Designing a minibinder against Cas2

How does a small protein grip a surface where greasy side chains lie among charged ones? Covering nonpolar groups generally pays, while taking water away from a charge is costly unless a partner replaces it. This site on the CRISPR-associated endoribonuclease Cas2 from Methylorubrum extorquens poses both problems.

The target sequence: MAVFLIAYDLVNERRGTHDYQPLWDELKRLGAHRTQFSLWLVSANNTTAEVRQHFQQFVDSNDRIWVTRLRKSQYDYANAIGGTNNWLSNNPPEA

The starting 94-residue binder: MIKIKKKNLGGSLQVETKLKGKKLKIVVLLNKNNPNEIRFVIHPEGKTWPIIIKFKDGKVKYYVKEKHKKEAKKVLKEVIKIAKKVLKEVKKEQ

Predicted starting complex, target first:
Amino acid sequence: MAVFLIAYDLVNERRGTHDYQPLWDELKRLGAHRTQFSLWLVSANNTTAEVRQHFQQFVDSNDRIWVTRLRKSQYDYANAIGGTNNWLSNNPPEA
Amino acid sequence: MIKIKKKNLGGSLQVETKLKGKKLKIVVLLNKNNPNEIRFVIHPEGKTWPIIIKFKDGKVKYYVKEKHKKEAKKVLKEVIKIAKKVLKEVKKEQ
Repeated sequence: MAVFLIAYDLVNERRGTHDYQPLWDELKRLGAHRTQFSLWLVSANNTTAEVRQHFQQFVDSNDRIWVTRLRKSQYDYANAIGGTNNWLSNNPPEA
Repeated sequence: MIKIKKKNLGGSLQVETKLKGKKLKIVVLLNKNNPNEIRFVIHPEGKTWPIIIKFKDGKVKYYVKEKHKKEAKKVLKEVIKIAKKVLKEVKKEQ
């Protein structure tokens, strides 16, 4: 299982609106973990492109989404949303 | 004709069908923790934004961004009808 970092842009969206609710619901269904406000970690047995294409379907086709695959020892963070350490321990990125 | 093209993330199904001679791609989301809940991600013809259809406990609800809501309501009945047809075909494959 590969681990991906997903970032999206809330441009033109007020904090607290439900316009991204379908995206958030799908991330939760997949057991993804939000590590920053618009940044999620997800584990999937797919390519980076497949992951990006999948989540794009839950927003407007021109909404901004970045997906990158994490590699062991190739990422770092500080002050992430609680549960990030545990999630990464349970879903360790591959070498 | 409704064709299940592939399984993807979390067992979601990518389904292809035709509406008035044009291809329509649909994502079907099965909730293993709540088997009475099934969601569909459907882009209305020619639109760059999705309508989410949720069937749960015999009820149907929809979601669309507020800025698309007026336009979505014009096609909502047709979108729900397509989702019901896709559901029937997906259950045959299960």

Every structure here is computed, and every binding outcome is a prediction from a modelled interface rather than a measurement.

At the start, binder Leu9 reaches from a loop into a pocket around target Leu30, Val51 and His54. The binder's strands cover target Phe58 and Pro22, while its Lys65, Lys67 and His68 meet target Asp60. This design is the first running best.

Imagine a mutant that differs only by Y63W. How would its affinity compare? It is predicted to be roughly unchanged. On the binder's sixth strand, Tyr63 hydrogen-bonds to the backbone of target His18 and Asp19. Tryptophan keeps the His18 bond and still lies against target Asp19 and Pro22, but binder Thr48 and Pro50 lose contacts. The starting design stays.

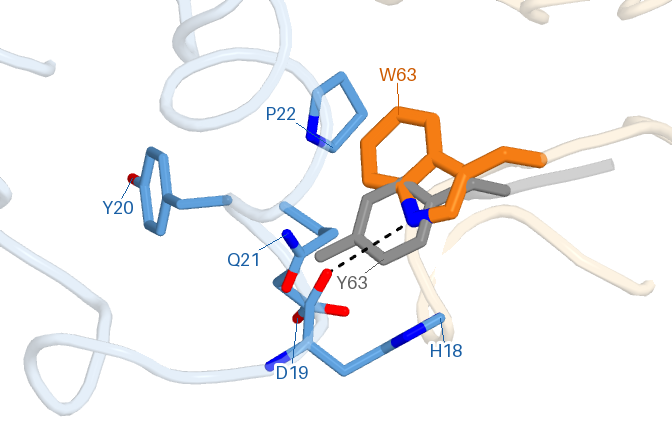
Y63W beside target His18, Asp19 and Pro22, with the old side chain gray, the new one orange and target residues blue. Only one of the repeated predictions is pictured each time, with dashes for its possible hydrogen bonds; the description keeps to bonds found in a majority of the models.

Can L9F/Y63W/K67R be regarded as beneficial? No, it is predicted to be inconsequential. Binder Phe9 fills the same pocket as leucine but loses a backbone hydrogen bond to target Arg29. Binder Trp63 bonds to target His18, and binder Arg67 keeps the salt bridge to target Asp60 while reaching target Val11 and Asn12. Gains and losses may cancel, and nothing is kept.

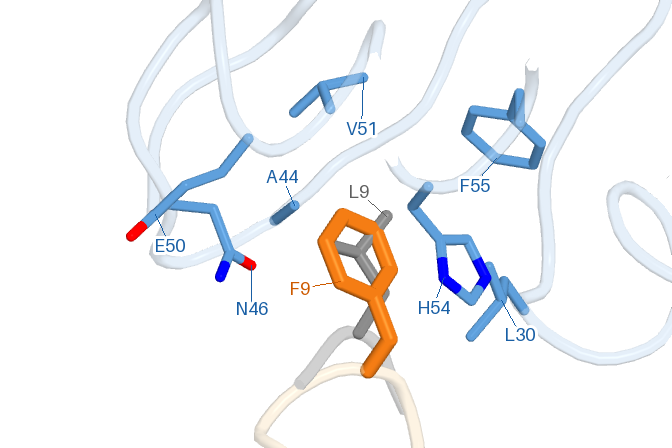
L9F among target Leu30, Val51, His54 and Phe55.

What's the verdict on S12D/V27L/Y63W? Unfavorable, with weaker predicted binding. Binder position 12 only grazes the target either way. On the third strand, binder Leu27 gains contact with target Phe58, but binder Leu9 and Pro50 slip from target Phe55 and Val59, respectively. The contacts single out no culprit.

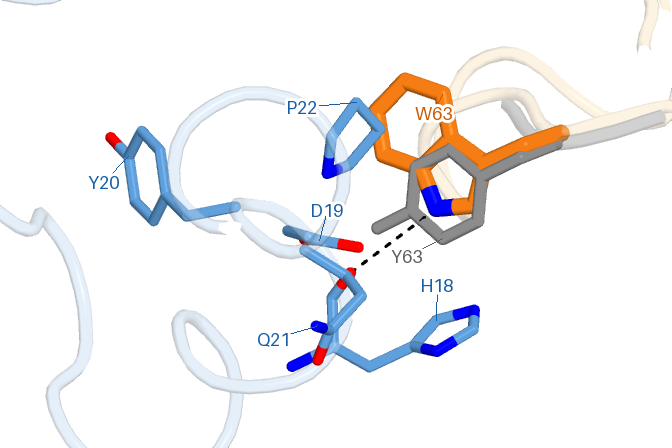
Y63W near target His18, Asp19, Gln21 and Pro22.

After V27L/P50A/I82T, how well does the design bind? Probably less well, the prediction says. Binder Leu27 again reaches target Phe58, and binder position 82 has no lasting target contact. On the fifth strand, alanine gives up proline's packing against target Phe58 and Val59, and the backbone bond from binder Thr48 to target Ser61 disappears. Losing proline is a plausible cause, though it is not isolated.

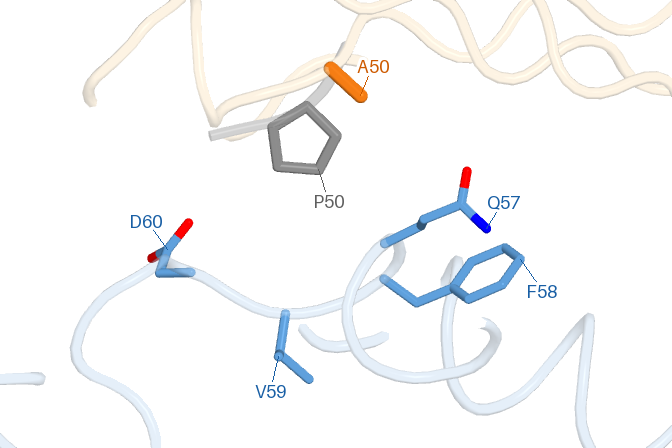
P50A beside target Gln57, Phe58 and Val59.

How would affinity compare with T48N as the only swap? It is expected to be comparable. This binder loop residue bonds to target Ser61 backbone to backbone, which asparagine does as readily as threonine. The running best stands.

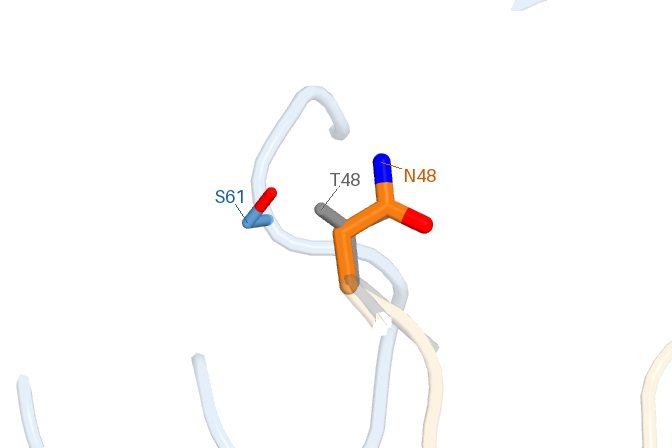
T48N beside target Ser61.

Does G10S/L29F/E66D help engage the target? No, it is predicted to be severely detrimental, and no reliable bound arrangement emerges. Originally, the backbone of binder Gly10 bonds to target Arg29, binder Leu29 nestles against target Arg29 and Phe58, and binder Glu66 only brushes the target. Added bulk at position 10 or 29 may spoil the fit.

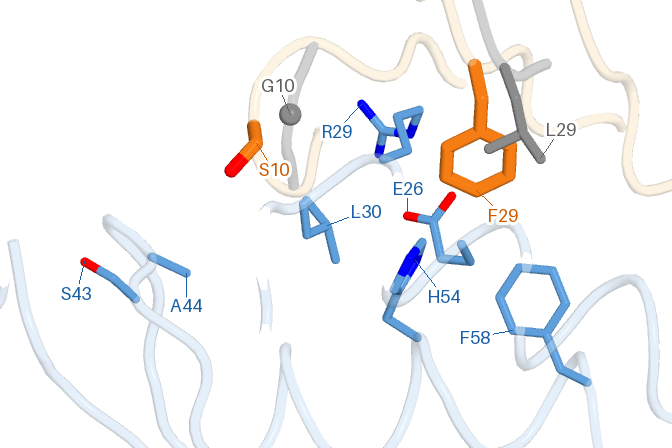
L29F and G10S near target Arg29, Leu30 and Phe58.

What's the verdict on G10Q? Unfavorable, as computed binding weakens. Glutamine retains the loop's backbone bond to target Arg29 and adds contact with target Leu30, so the contacts don't explain the drop. Perhaps the loop needs a shape that glycine adopts more easily.

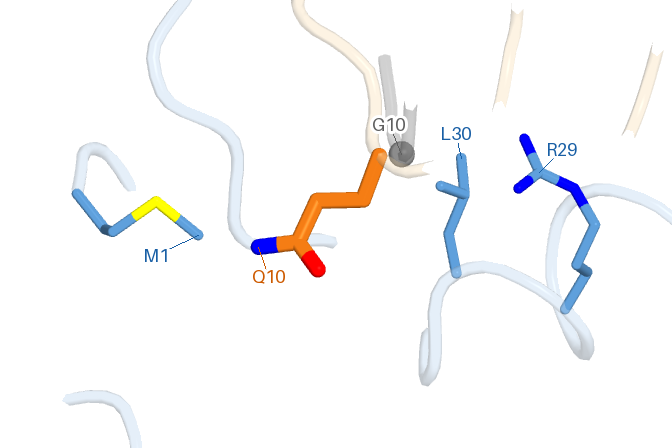
G10Q beside target Met1, Arg29 and Leu30.

How well does the L9D/G10S/R39K mutant bind? It is predicted to bind far less well, and cannot be placed on the target with confidence. Aspartate would put a charge in the largely nonpolar pocket that binder Leu9 occupied, which is probably costly. The other swaps remove the loop glycine and alter a salt-bridge partner of target Asp25, so they may contribute.

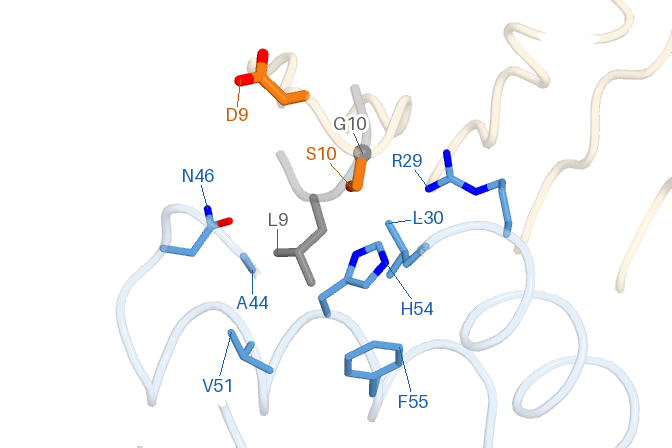
L9D and G10S laid onto the earlier design's pose, near target Arg29, Leu30, Val51 and His54.

Suppose only L29Y is made. How would affinity compare? It is predicted to be much lower, with no convincing docked structure. Leucine on the binder's third strand fits against target Arg29 and Phe58, and a long, rigid ring probably does not. That would also fit the earlier mutant carrying phenylalanine here.

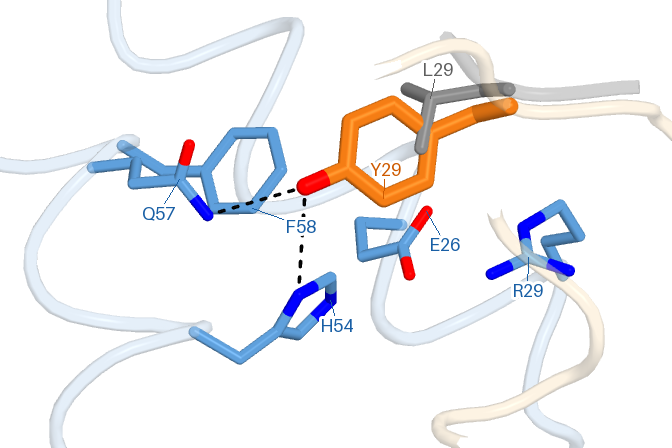
L29Y near target Glu26, Arg29 and Phe58.

Is L9F/V27L/K65R beneficial? Yes, predicted binding improves, and this becomes the running best. Binder Phe9 stays in the pocket, trading target Ala44 and Phe55 for Glu50, and binder Leu27 reaches target Phe58. In a binder loop, Arg65 keeps lysine's salt bridges to target Asp60 and Asp63 and adds one to Asp19, plausibly because its broad charged tip can serve several carboxylates. No swap can take sole credit.

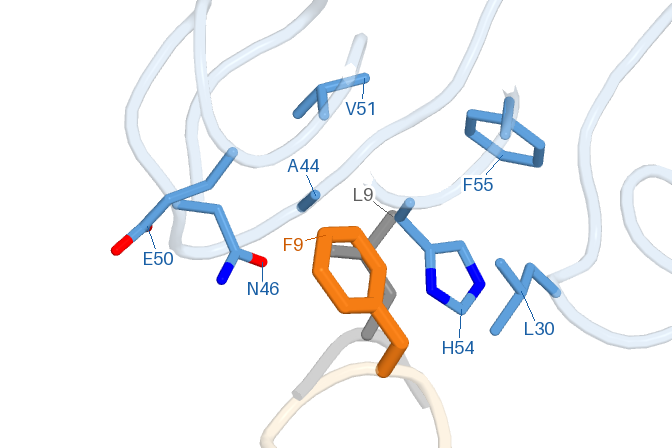
L9F among target Leu30, Glu50, Val51 and His54.

What's the verdict on Y63W in this background? Favorable, with stronger predicted binding, so it joins the running best. Tryptophan trades tyrosine's hydrogen bonds to target Asp19 for packing, and bonds to both the side chain and backbone of target His18. Binder Val64, Arg65 and Glu66 gain hydrogen bonds to target His18, Val11 and Asp19, respectively. The same swap was neutral at the start, so its value seems to depend on its company, perhaps binder Arg65.

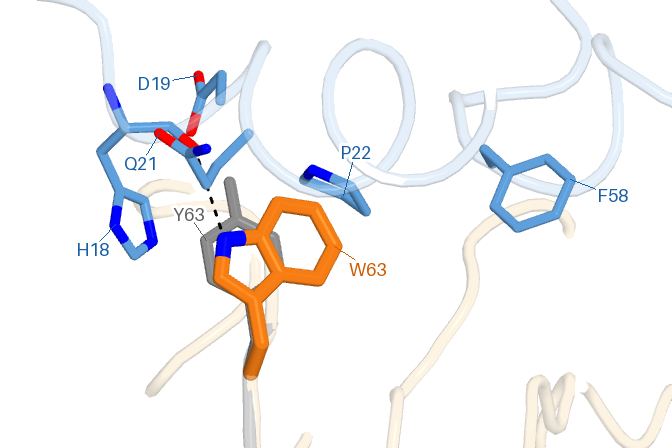
Y63W beside target His18, Asp19 and Pro22.

After K67R, how well does the design bind? About as well as before, by prediction. On the binder's helix, arginine preserves the salt bridge to target Asp60 and adds a bond to the backbone of target Val11. That apparently buys little, and lysine stays.

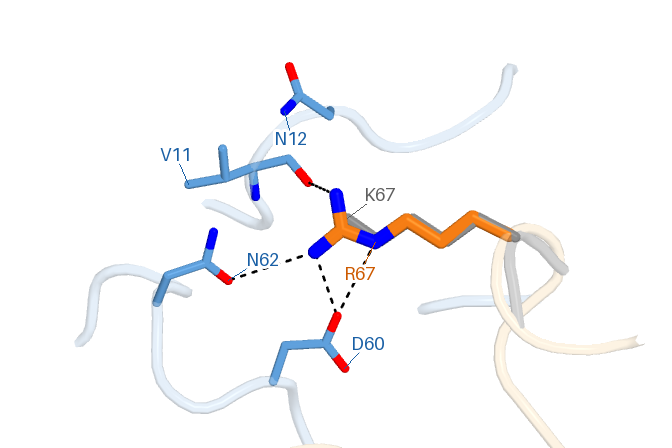
K67R near target Val11, Asn12 and Asp60.

Picture the running best with L29I/T48N/K67R. How would affinity compare? Modelled affinity is roughly unchanged. Binder Ile29 still touches target Arg29 and Phe58, binder Asn48 keeps the backbone bond to target Ser61, and binder Arg67 still pairs with target Asp60. Each does much the same job as before, and none is kept.

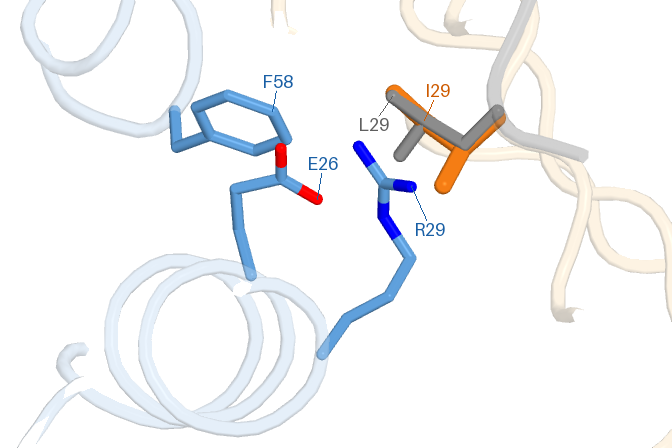
L29I beside target Glu26, Arg29 and Phe58.

Can K67H be called beneficial? No, its predicted effect is negligible, and it is set aside. Histidine replaces the salt bridge to target Asp60 with a hydrogen bond and rests against target Arg14, while binder Glu66 pairs with target Arg15. A full positive charge seems optional at this position.

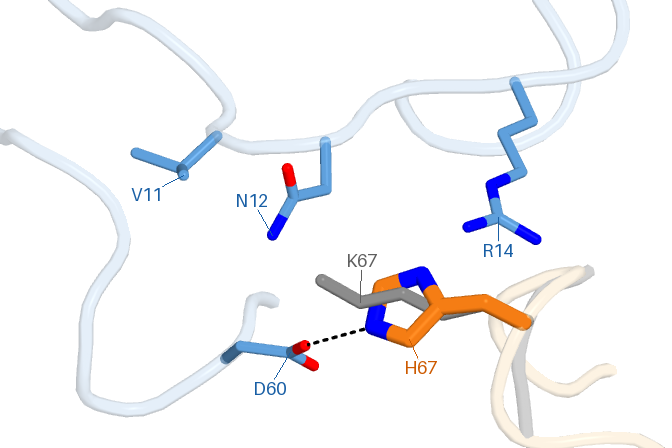
K67H near target Arg14 and Asp60.

What's the verdict on F9T/L29N/E66N? Unfavorable, with weaker binding expected. The small binder Thr9 reaches only target Leu30 and His54 and loses the backbone bond to target Arg29. Binder Asn29 bonds to target Glu26 but leaves Phe58, while binder Asn66 keeps its backbone bond to target Asp19. The new polar contacts apparently cannot repay the lost nonpolar packing.

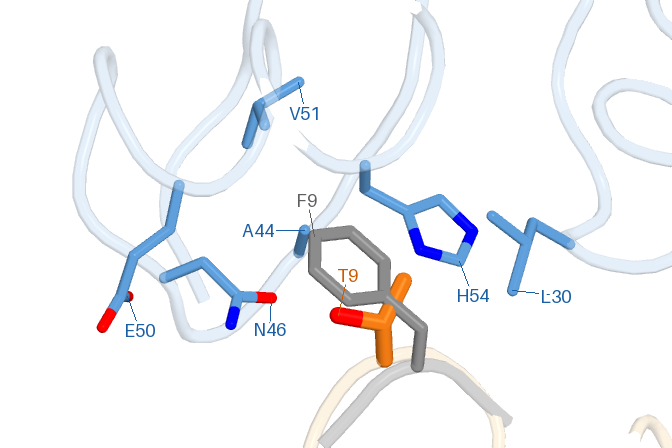
F9T among target Leu30, Val51 and His54.

After L27S/V41S/H68N, how well does the design bind? Far less well, according to the prediction. Both serines, on neighboring binder strands, lose touch with target Phe58, as does binder Pro50, although binder Ser41 bonds to target Gln57. Binder Asn68 drops histidine's bond to target Asp60. Stripping much of the cover from the target's aromatic ring is a likely contributor.

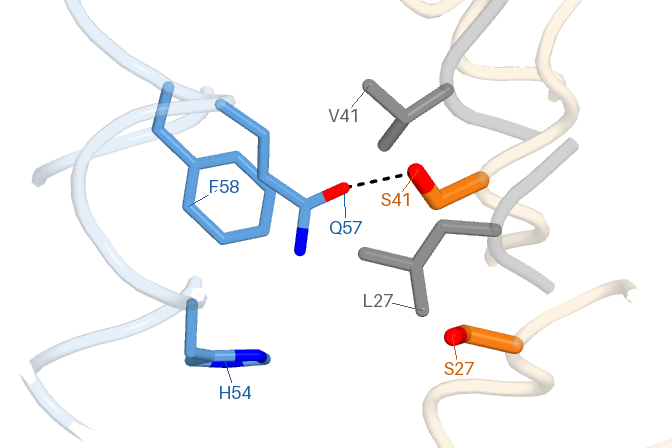
V41S and L27S near target His54, Gln57 and Phe58.

Imagine the running best with N8T/F9L/P50T. How would affinity compare? It is predicted to be much lower. Binder position 8 stays marginal, and Leu9 refills the pocket it held at the start. Binder Thr50 exchanges packing against target Phe58 for a bond to the backbone of target Gln57, and binder Leu29, His43 and Thr48 lose contacts. Suspicion again falls on removing proline, without proof.

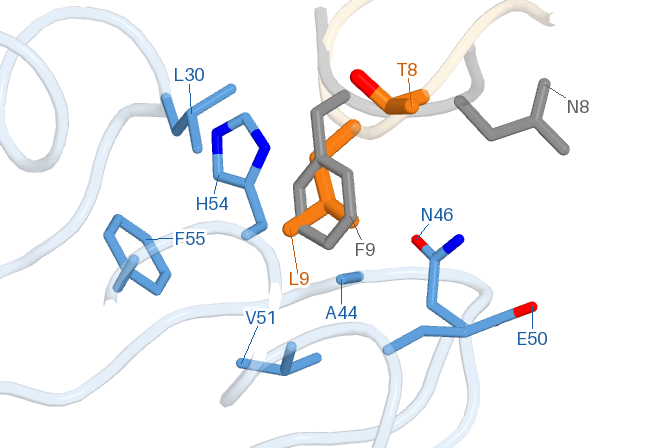
F9L and N8T near target Leu30, Asn46 and His54.

The overall best carries L9F/V27L/Y63W/K65R and is predicted to bind far better than the start.

Its sequence: MIKIKKKNFGGSLQVETKLKGKKLKILVLLNKNNPNEIRFVIHPEGKTWPIIIKFKDGKVKYWVREKHKKEAKKVLKEVIKIAKKVLKEVKKEQ

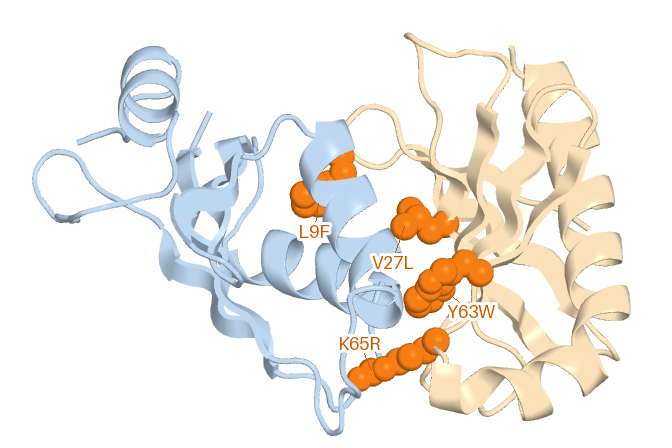
The final complex, with the target pale blue, the binder pale orange and side chains that differ from the start as orange spheres.

The predictions favor a binder that covers two nonpolar patches. The pocket around target Leu30, Val51 and His54 suits a large hydrophobic residue, phenylalanine or leucine, at binder position 9, followed by glycine. Target Phe58 suits an aliphatic rim of binder Leu27, Val41, Pro50 and leucine or isoleucine at 29, though most of that evidence comes from combined swaps.

On the polar side, they favor binder Arg65 among target Asp19, Asp60 and Asp63, together with binder Trp63 against target His18 and Pro22. Binder position 48 accepts threonine or asparagine, and 67 accepts lysine, arginine or histidine. The predictions argue against an aromatic ring at binder position 29, replacing Gly10 or Pro50, a small polar or charged residue at 9, and trading the packing around target Phe58 for hydrogen bonds.